# Substitutions in an antibody Fv against a Helicobacteraceae dihydroneopterin aldolase/epimerase

How do you cover a largely helical surface where carboxylates sit among nonpolar side chains and small polar groups? Burying a charge costs hydration, while covering a greasy patch takes a close fit. That is the problem on this dihydroneopterin aldolase/epimerase domain-containing protein from Helicobacteraceae.

Target: MTLLIEHLKVEAIIGILPEEREKAQTILVDGSFSYVFAGNYLDYVAIKELITQHLISERFGLLEEALVSLHRELKESFEELTEVNLTLKKPDILRDCLVGASLSKHY

Starting Fv: VH: EVQLVQSGGGLVKPGGSLRLSCAASGISFIYANLSWVRQAPGKGLEWVSVINLVNRTHYADSVKGRFTISRDNSKNTLYLQMNSLRAEDTAVYYCARLEIDYEEPKLNDYWGQGTLVTVSS VL: DIQMTQSPSSLSASVGDRVTITCRASQSIGSNVNWYQQKPGKAPKLLIYAASYLQSGVPSRFSGSGSETEFTLTISSLHPDDFATYYCQQFSFSGLHTFGQGTKVEIK

The two are predicted to dock like this:
């Protein structure tokens, strides 16, 4: 069973540039969350809230750091997860391209 | 107006049990990360336990195996069940919630008024 | 298992003085530090989160700095309302939330 969360928008401090440390910017989140179906469904509201709250509170520098941290928190919170794919993008930082990072983990 | 109202403290003998309660109004505990923090008389703050938005729990080593954090979202209430109490558990216990403000991405802190627990013969 | 060590444990200062309190983490924690103020008989109050970001409603004379293992709370010009005990805290959204032992700021 795979849950999808697509086009989640989070306003957070992210990035290493001085401007990025001062003002929140949009982070676009796309993810897939695979798990073993065993009578309890995966709560997609809880996953969305964990991702959102974590990104806002931790104020990550690199997207890669955010991805590593999110994967750890998701697996610790949802032990039934067998695979997590996450993509984070910063749509507003560059005028001429969309910058992002992706991390997939199998458990 | 957000209020966290605590109850359930008191005097108890070593080895005894108490349950602390923290009821919220003006804010929902659903999907919240909730904590217990204690302060022994004349001492600093000590984190005791946290329950996260998916009911995963973490405990300080000093209370692990003796204390149980839980919540009842239908009553908007956080609990701390304290068993096998010791003299060193004597403290004021605070419940706390850190709320993320999505419009201004920053943390807001809410604290209960504190509940005194005294463990003495 | 992160330890947070504050210094000094107490200090005496006069109104108008610059006050600096330091906090050292036993391992690197990035910027995951909060600072709290506590007055006698009251619950703690958040001043600074993520090492350097001022909480809404906190006067601008308070500031925070540092990263990784060393963090500083500064009061640029002490006010009568600032005589209190200050705590640093390692803050992880779903993990351990270790406090420093506290720094009491007293009137000289």
């Amino acid at each position: 069973m795979t849950l999808l969360i697509e086009h989640l928008k989070v306003e957070a401090i992210i990035g290493i540039l001085p401007e990025e440390r001062e003002k929140a910017q949009t982070i676009l989140v796309d993810g897939s969350f695979s798990y073993v179906f065993a009578g309890n469904y995966l709560d997609y509201v809880a996953i969305k809230e964990l991702i959102t709250q974590h990104l806002i509170s931790e104020r990550f520098g690199l997207l890669e750091e955010a991805l590593v941290s999110l994967h750890r928190e998701l697996k610790e919170s949802f032990e039934e997860l067998t695979e997590v794919n996450l993509t984070l993008k910063k749509p507003d930082i560059l005028r001429d391209c969309l910058v992002g990072a992706s991390l997939s983990k199998h458990y | 107006e957000v209020q966290l109202v605590q109850s359930g403290g008191g005097l108890v003998k070593p080895g005894g049990s108490l349950r602390l309660s923290c009821a919220a109004s003006g804010i929902s505990f659903i999907y919240a990360n909730l904590s217990w923090v204690r302060q022994a008389p004349g001492k600093g703050l000590e984190w005791v336990s946290v329950i996260n938005l998916v009911n995963r729990t973490h405990y300080a080593d000093s209370v692990k195996g003796r204390f149980t954090i839980s919540r009842d979202n239908s009553k908007n209430t956080l609990y701390l069940q304290m068993n096998s109490l010791r003299a060193e558990d004597t403290a004021v216990y605070y419940c706390a919630r850190l709320e993320i403000d999505y419009e201004e991405p920053k943390l807001n802190d809410y604290w209960g008024q504190g509940t005194l627990v005294t463990v003495s013969s | 298992d992160i330890q947070m060590t504050q210094s000094p444990s107490s200090l005496s200062a006069s109104v108008g003085d610059r006050v600096t309190i330091t906090c050292r983490a036993s391992q690197s924690i990035g910027s995951n530090v909060n600072w709290y103020q506590q007055k006698p008989g009251k619950a703690p109050k958040l001043l600074i989160y993520a090492a350097s970001y001022l909480q809404s409603g906190v006067p601008s004379r308070f500031s925070g700095s540092g990263s990784e293992t060393e963090f500083t709370l500064t009061i640029s010009s002490l006010h009568p309302d600032d005589f209190a005990t200050y705590y640093c805290q390692q803050f992880s959204f779903s993990g351990l939330h270790t406090f420093g032992q506290g720094t009491k700021v007293e009137i000289k």

Every structure and binding effect here comes from a prediction model's assessment of the interface, not from measurement. H: and L: mark the heavy and light chains, each numbered sequentially, and unprefixed residues belong to the target. The parent is the best design so far, initially an Fv that the model cannot place reliably.

## H:Y102K

Computed binding goes up sharply, and this variant becomes the parent. The Fv now has a defined pose, with H:Lys102 in CDR-H3 forming a salt bridge to Glu49 and lying against Thr52 and Ile56. Lysine plausibly suits this helix because it offers both a positive tip and a nonpolar stem.

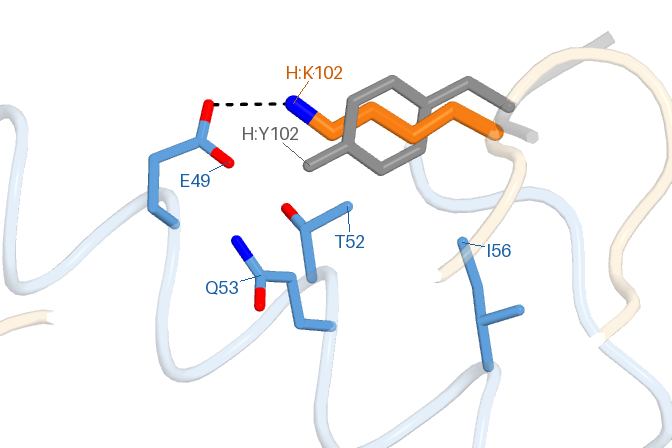
H:Y102K with Glu49, Thr52, Gln53 and Ile56, showing the old side chain in gray, the new in orange and target residues in blue. The close-ups each come from a single predicted structure, whose polar contacts are dashed; the description keeps to bonds found in a majority of the models.

## H:I100V

Computed binding holds about level, so the parent stays. H:Ile100 in CDR-H3 rests on Gln53, Ile56 and Ser57. The shorter valine loses Ser57, which H:Leu107 picks up, perhaps in compensation. H:Pro105 also leaves Ala24.

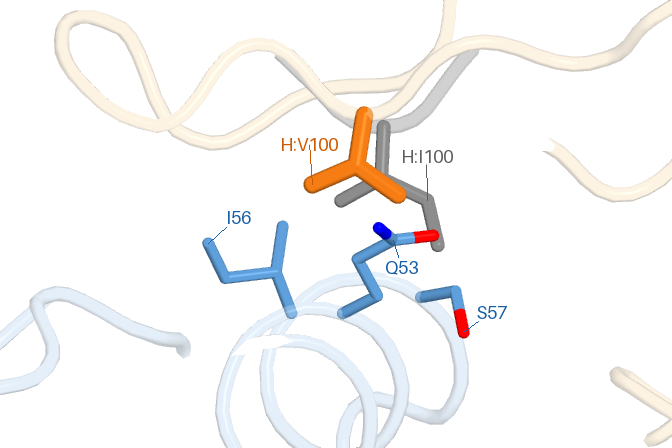
H:I100V with Gln53, Ile56 and Ser57.

## H:Y31L

Computed binding goes down steeply, and the substitution is discarded. H:Tyr31 in CDR-H1 hydrogen-bonds to Asp43, covers Val45, Ala46 and Glu49, and bonds to Gln53 through its backbone. With leucine, no reliable pose remains, probably because it supplies neither the broad ring nor the hydroxyl.

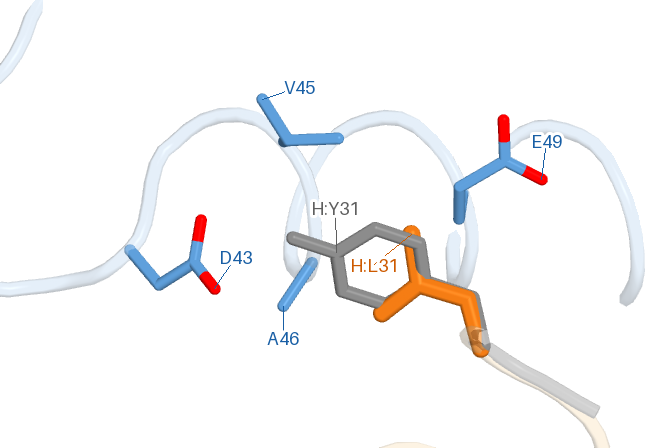
H:Y31L laid onto the parent's pose, with Asp43, Val45, Ala46 and Glu49.

## H:L53M + L:F91V + L:F93P

This combination sends computed binding far down and is dropped. In the parent, H:Leu53 in CDR-H2 meets Leu50. In CDR-L3, L:Phe91 grazes Ser57 and Glu58, while L:Phe93 spreads over Leu50, Gln53, His54 and Glu73. The variant cannot be placed with confidence. Trading that last ring for a backbone-constraining proline looks costly, but its effect is not isolated.

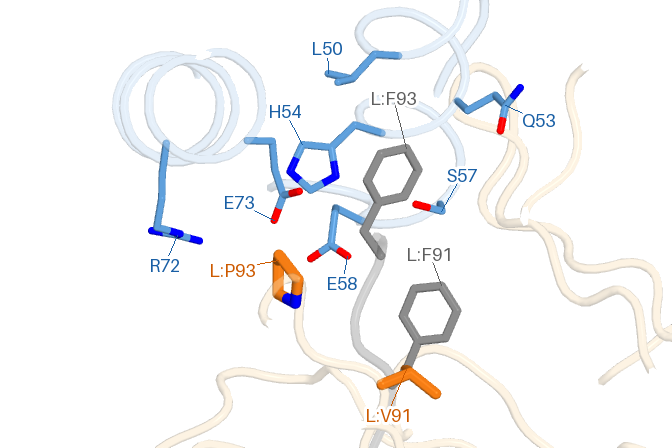
L:F93P + L:F91V laid onto the parent's pose, with Leu50, Gln53, His54, Ser57, Glu58, Arg72 and Glu73.

## H:R56N

Computed binding goes down, so arginine stays. H:Arg56 in CDR-H2 hydrogen-bonds to the Glu76 backbone, leans on Ser77 and forms a salt bridge with Glu79. Asparagine keeps only the backbone bond, suggesting that reach and charge both help. The H:Pro105 contact with Ala24 also disappears.

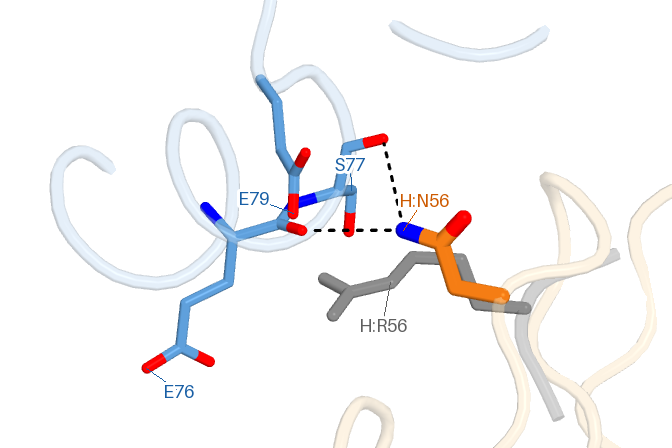
H:R56N with Glu76, Ser77 and Glu79.

## L:F91L

Here computed binding goes down, and phenylalanine is retained. L:Phe91 only brushes Ser57 and Glu58, and leucine makes no consistent contact. So small a loss hardly explains the result, though the ring may support neighboring loops.

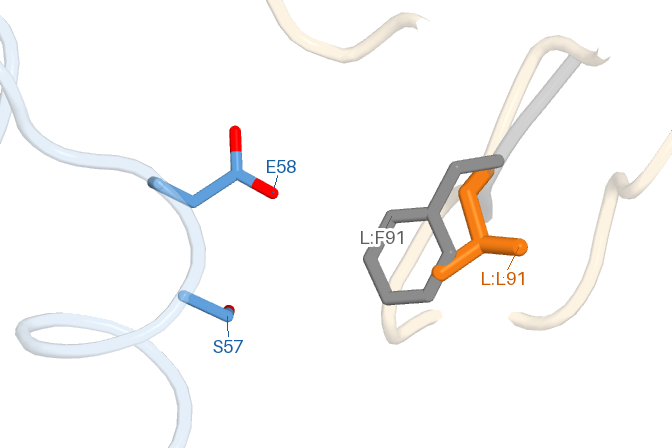
L:F91L with Ser57 and Glu58.

## H:P105S

The parent stands, with computed binding essentially unchanged. H:Pro105 in CDR-H3 touches Ala24 and hydrogen-bonds to Arg59 through its backbone. Serine keeps that bond and exchanges the Ala24 contact for a hydrogen bond to the Glu11 backbone, apparently an even trade.

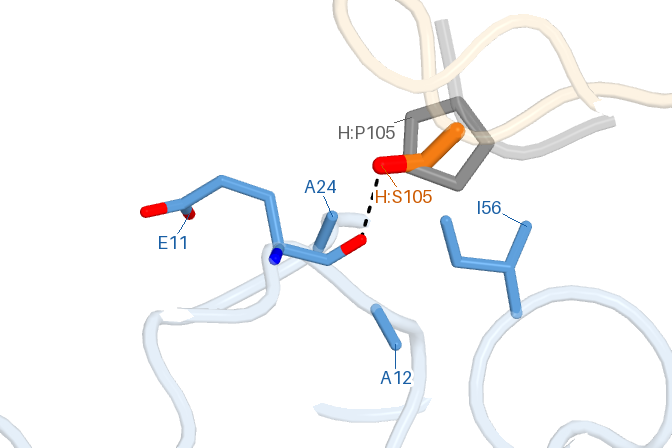
H:P105S with Glu11, Ala12, Ala24 and Ile56.

## H:K102E

Reversing this charge takes computed binding down, so lysine stays. Glutamate still touches Thr52 but loses Ile56 and puts a negative charge beside Glu49, where repulsion likely replaces attraction. The salt bridge between H:Arg56 and Glu79 goes too.

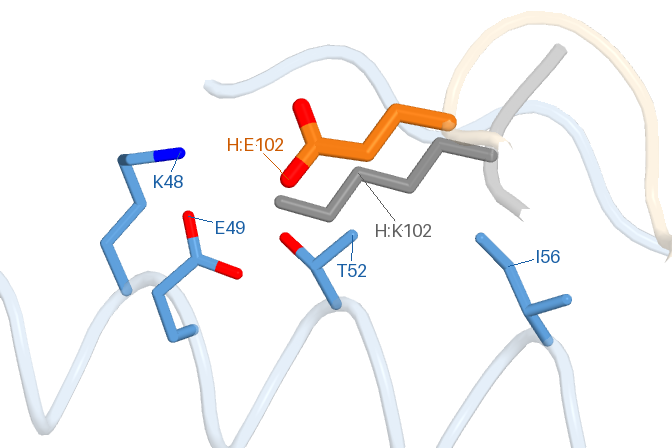
H:K102E with Lys48, Glu49, Thr52 and Ile56.

## H:L53A + H:R56K + L:S94T

Computed binding goes down heavily, and none of these is kept. The variant has no dependable pose. Alanine shortens the side chain that meets Leu50, lysine replaces the guanidinium group near Glu76 and Glu79, and threonine adds a methyl where L:Ser94 in CDR-L3 hydrogen-bonds to Glu73. Any of them could be responsible.

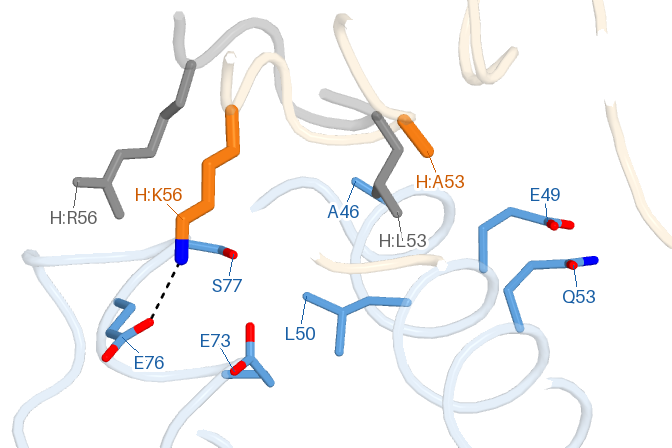
H:R56K + H:L53A with Ala46, Glu49, Leu50, Gln53, Glu73, Glu76 and Ser77.

## H:K102T

Threonine brings computed binding down and is set aside. It has no salt bridge to Glu49 and only skims Glu11, Thr52 and Ile56. Elsewhere, H:Arg56 loses its Glu79 bridge, H:Ile100 loses Ser57, and H:Pro105 loses its bond to Arg59. Since tyrosine, glutamate and threonine all trail lysine, a long, positive side chain seems to be what counts.

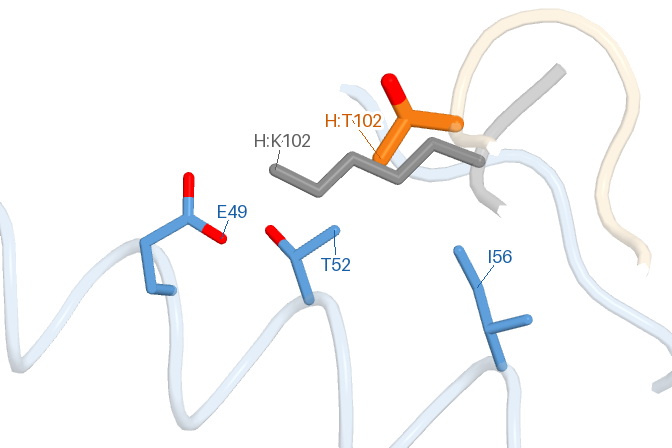
H:K102T with Glu49, Thr52 and Ile56.

## H:Y31F + H:I100K + L:N32H

Computed binding goes far down, leaving the parent in place. No convincing pose emerges. Phenylalanine lacks the hydroxyl for Asp43, lysine brings charge to the patch around Ile56, and histidine replaces the CDR-L1 asparagine that hydrogen-bonds to Glu58. This variant cannot tell us what the hydroxyl alone is worth.

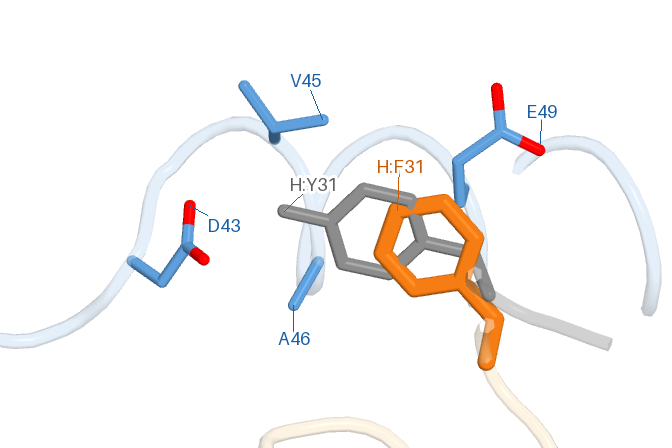
H:Y31F with Asp43, Val45, Ala46 and Glu49.

## H:V54F

With phenylalanine, computed binding goes down sharply, and the variant is rejected. H:Val54 in CDR-H2 sits against Ser77 and Phe78. The model can no longer settle on a pose, which suggests there is too little room for a ring.

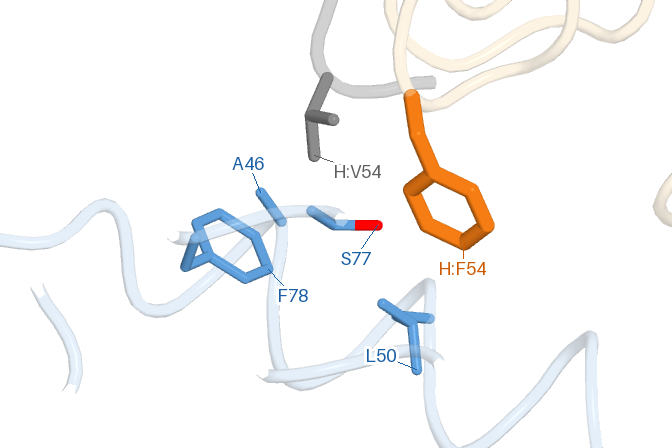
H:V54F with Ala46, Leu50, Ser77 and Phe78.

## H:V54A

Computed binding goes up, making this the new parent. Alanine still touches Ser77 and Phe78, while H:Asn52 gains a hydrogen bond to Ser77 and H:Leu53 reaches Ala46. A smaller side chain probably lets CDR-H2 sit closer, consistent with alanine beating valine and valine beating phenylalanine.

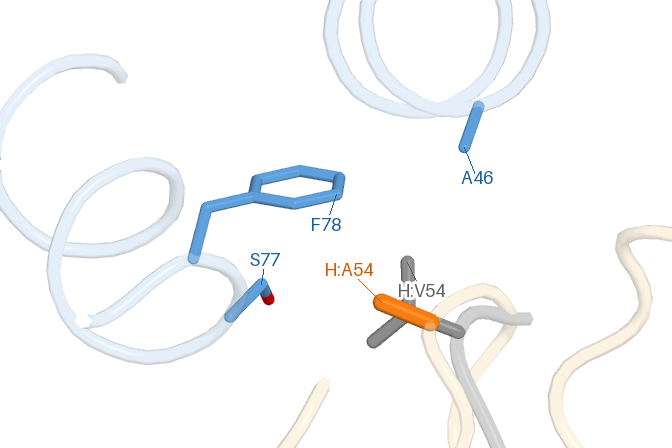
H:V54A with Ala46, Ser77 and Phe78.

## L:A50Q

There is no real shift in computed binding, so alanine remains. L:Ala50 in CDR-L2 contacts Arg59. Glutamine adds Glu58, and H:Asn33 gains a hydrogen bond to Gln53. These gains may only repay the cost of desolvating polar groups.

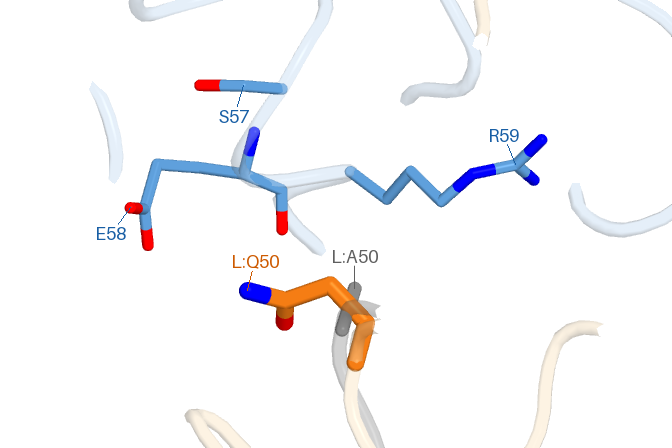
L:A50Q with Ser57, Glu58 and Arg59.

## H:Y31L + H:I100V + H:P105V

Computed binding goes down by a wide margin, and the set is discarded. The pose becomes uncertain, and with it the contacts of H:Tyr31 around Asp43, H:Ile100 around Ile56, and H:Pro105 with Glu11 and Arg59. H:Y31L is the likeliest cause, since on the earlier parent it is very damaging alone, whereas H:I100V is neutral.

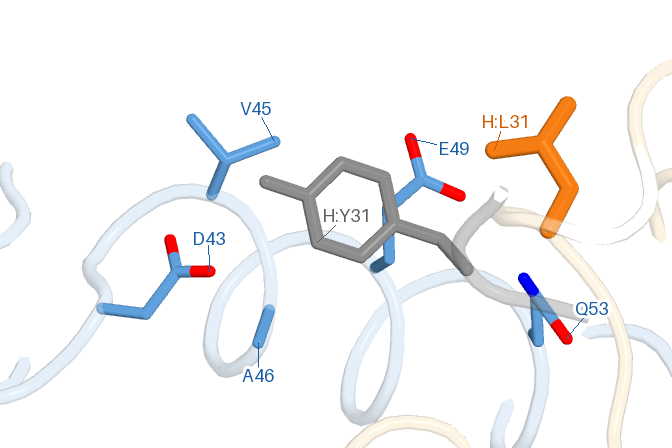
H:Y31L laid onto the parent's pose, with Asp43, Val45, Ala46, Glu49 and Gln53.

## H:P105V + H:L107I + L:G30K

Together these send computed binding up, and all are carried forward. In CDR-L1, L:Gly30 has no lasting contact, whereas lysine forms a salt bridge with Glu65. H:Val105 keeps Glu11 and adds Ala24 but loses the backbone bond to Arg59. H:Ile107 gives up leucine's Ser57 contact and just grazes Arg59. The new charge pair is an appealing explanation, but no variant tests it alone.

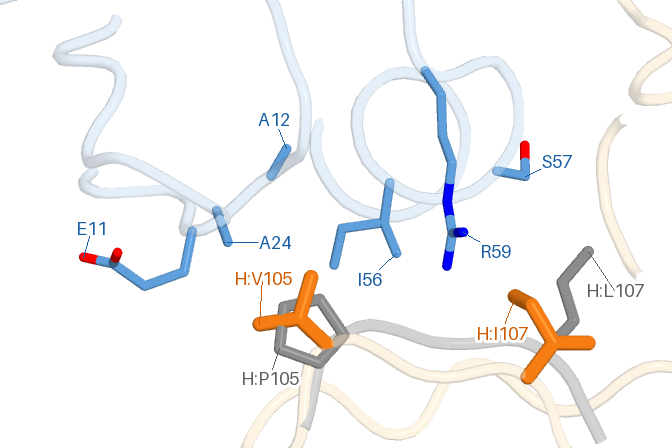
H:P105V + H:L107I with Glu11, Ala12, Ala24, Ile56, Ser57 and Arg59.

## What this target wants

The best design carries H:V54A + H:Y102K + H:P105V + H:L107I + L:G30K. Its modelled interface is confident, and its computed binding is far above the start.

Final Fv: VH: EVQLVQSGGGLVKPGGSLRLSCAASGISFIYANLSWVRQAPGKGLEWVSVINLANRTHYADSVKGRFTISRDNSKNTLYLQMNSLRAEDTAVYYCARLEIDKEEVKINDYWGQGTLVTVSS VL: DIQMTQSPSSLSASVGDRVTITCRASQSIKSNVNWYQQKPGKAPKLLIYAASYLQSGVPSRFSGSGSETEFTLTISSLHPDDFATYYCQQFSFSGLHTFGQGTKVEIK

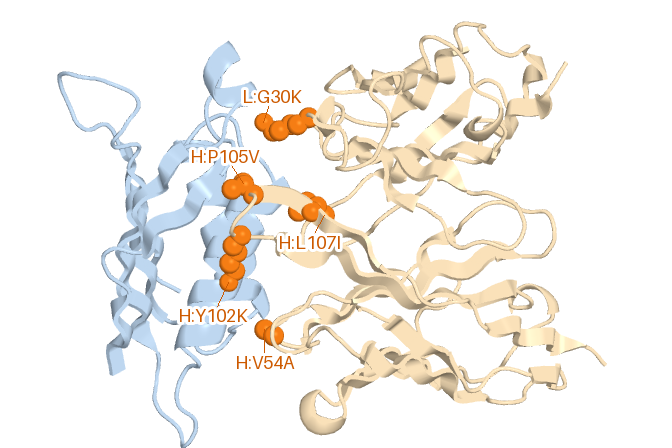
The final complex, with the target pale blue, the binder pale orange and side chains that differ from the start as orange spheres.

The predictions most clearly favor lysine at H:102 facing Glu49, despite nearby Lys48, along with tyrosine at H:31 by Asp43 and a small residue at H:54 against Ser77 and Phe78. They also prefer phenylalanine to leucine at L:91 and arginine to asparagine at H:56, although the final model shows H:Arg56 touching Glu79 without a salt bridge.

Other contacts are modelled but not tested singly. H:Leu53 and L:Phe93 cover Leu50, L:Lys30 pairs with Glu65, and L:Asn32 and L:Ser94 hydrogen-bond to Glu58 and Glu73. Framework L:Tyr49 and CDR-L2 L:Tyr53 both lie against Arg59. There is some latitude at H:100, H:105 and L:50.

On these predictions, avoid bulk at H:54, an acidic or short side chain at H:102, and leucine in place of the rings at H:31 and L:91.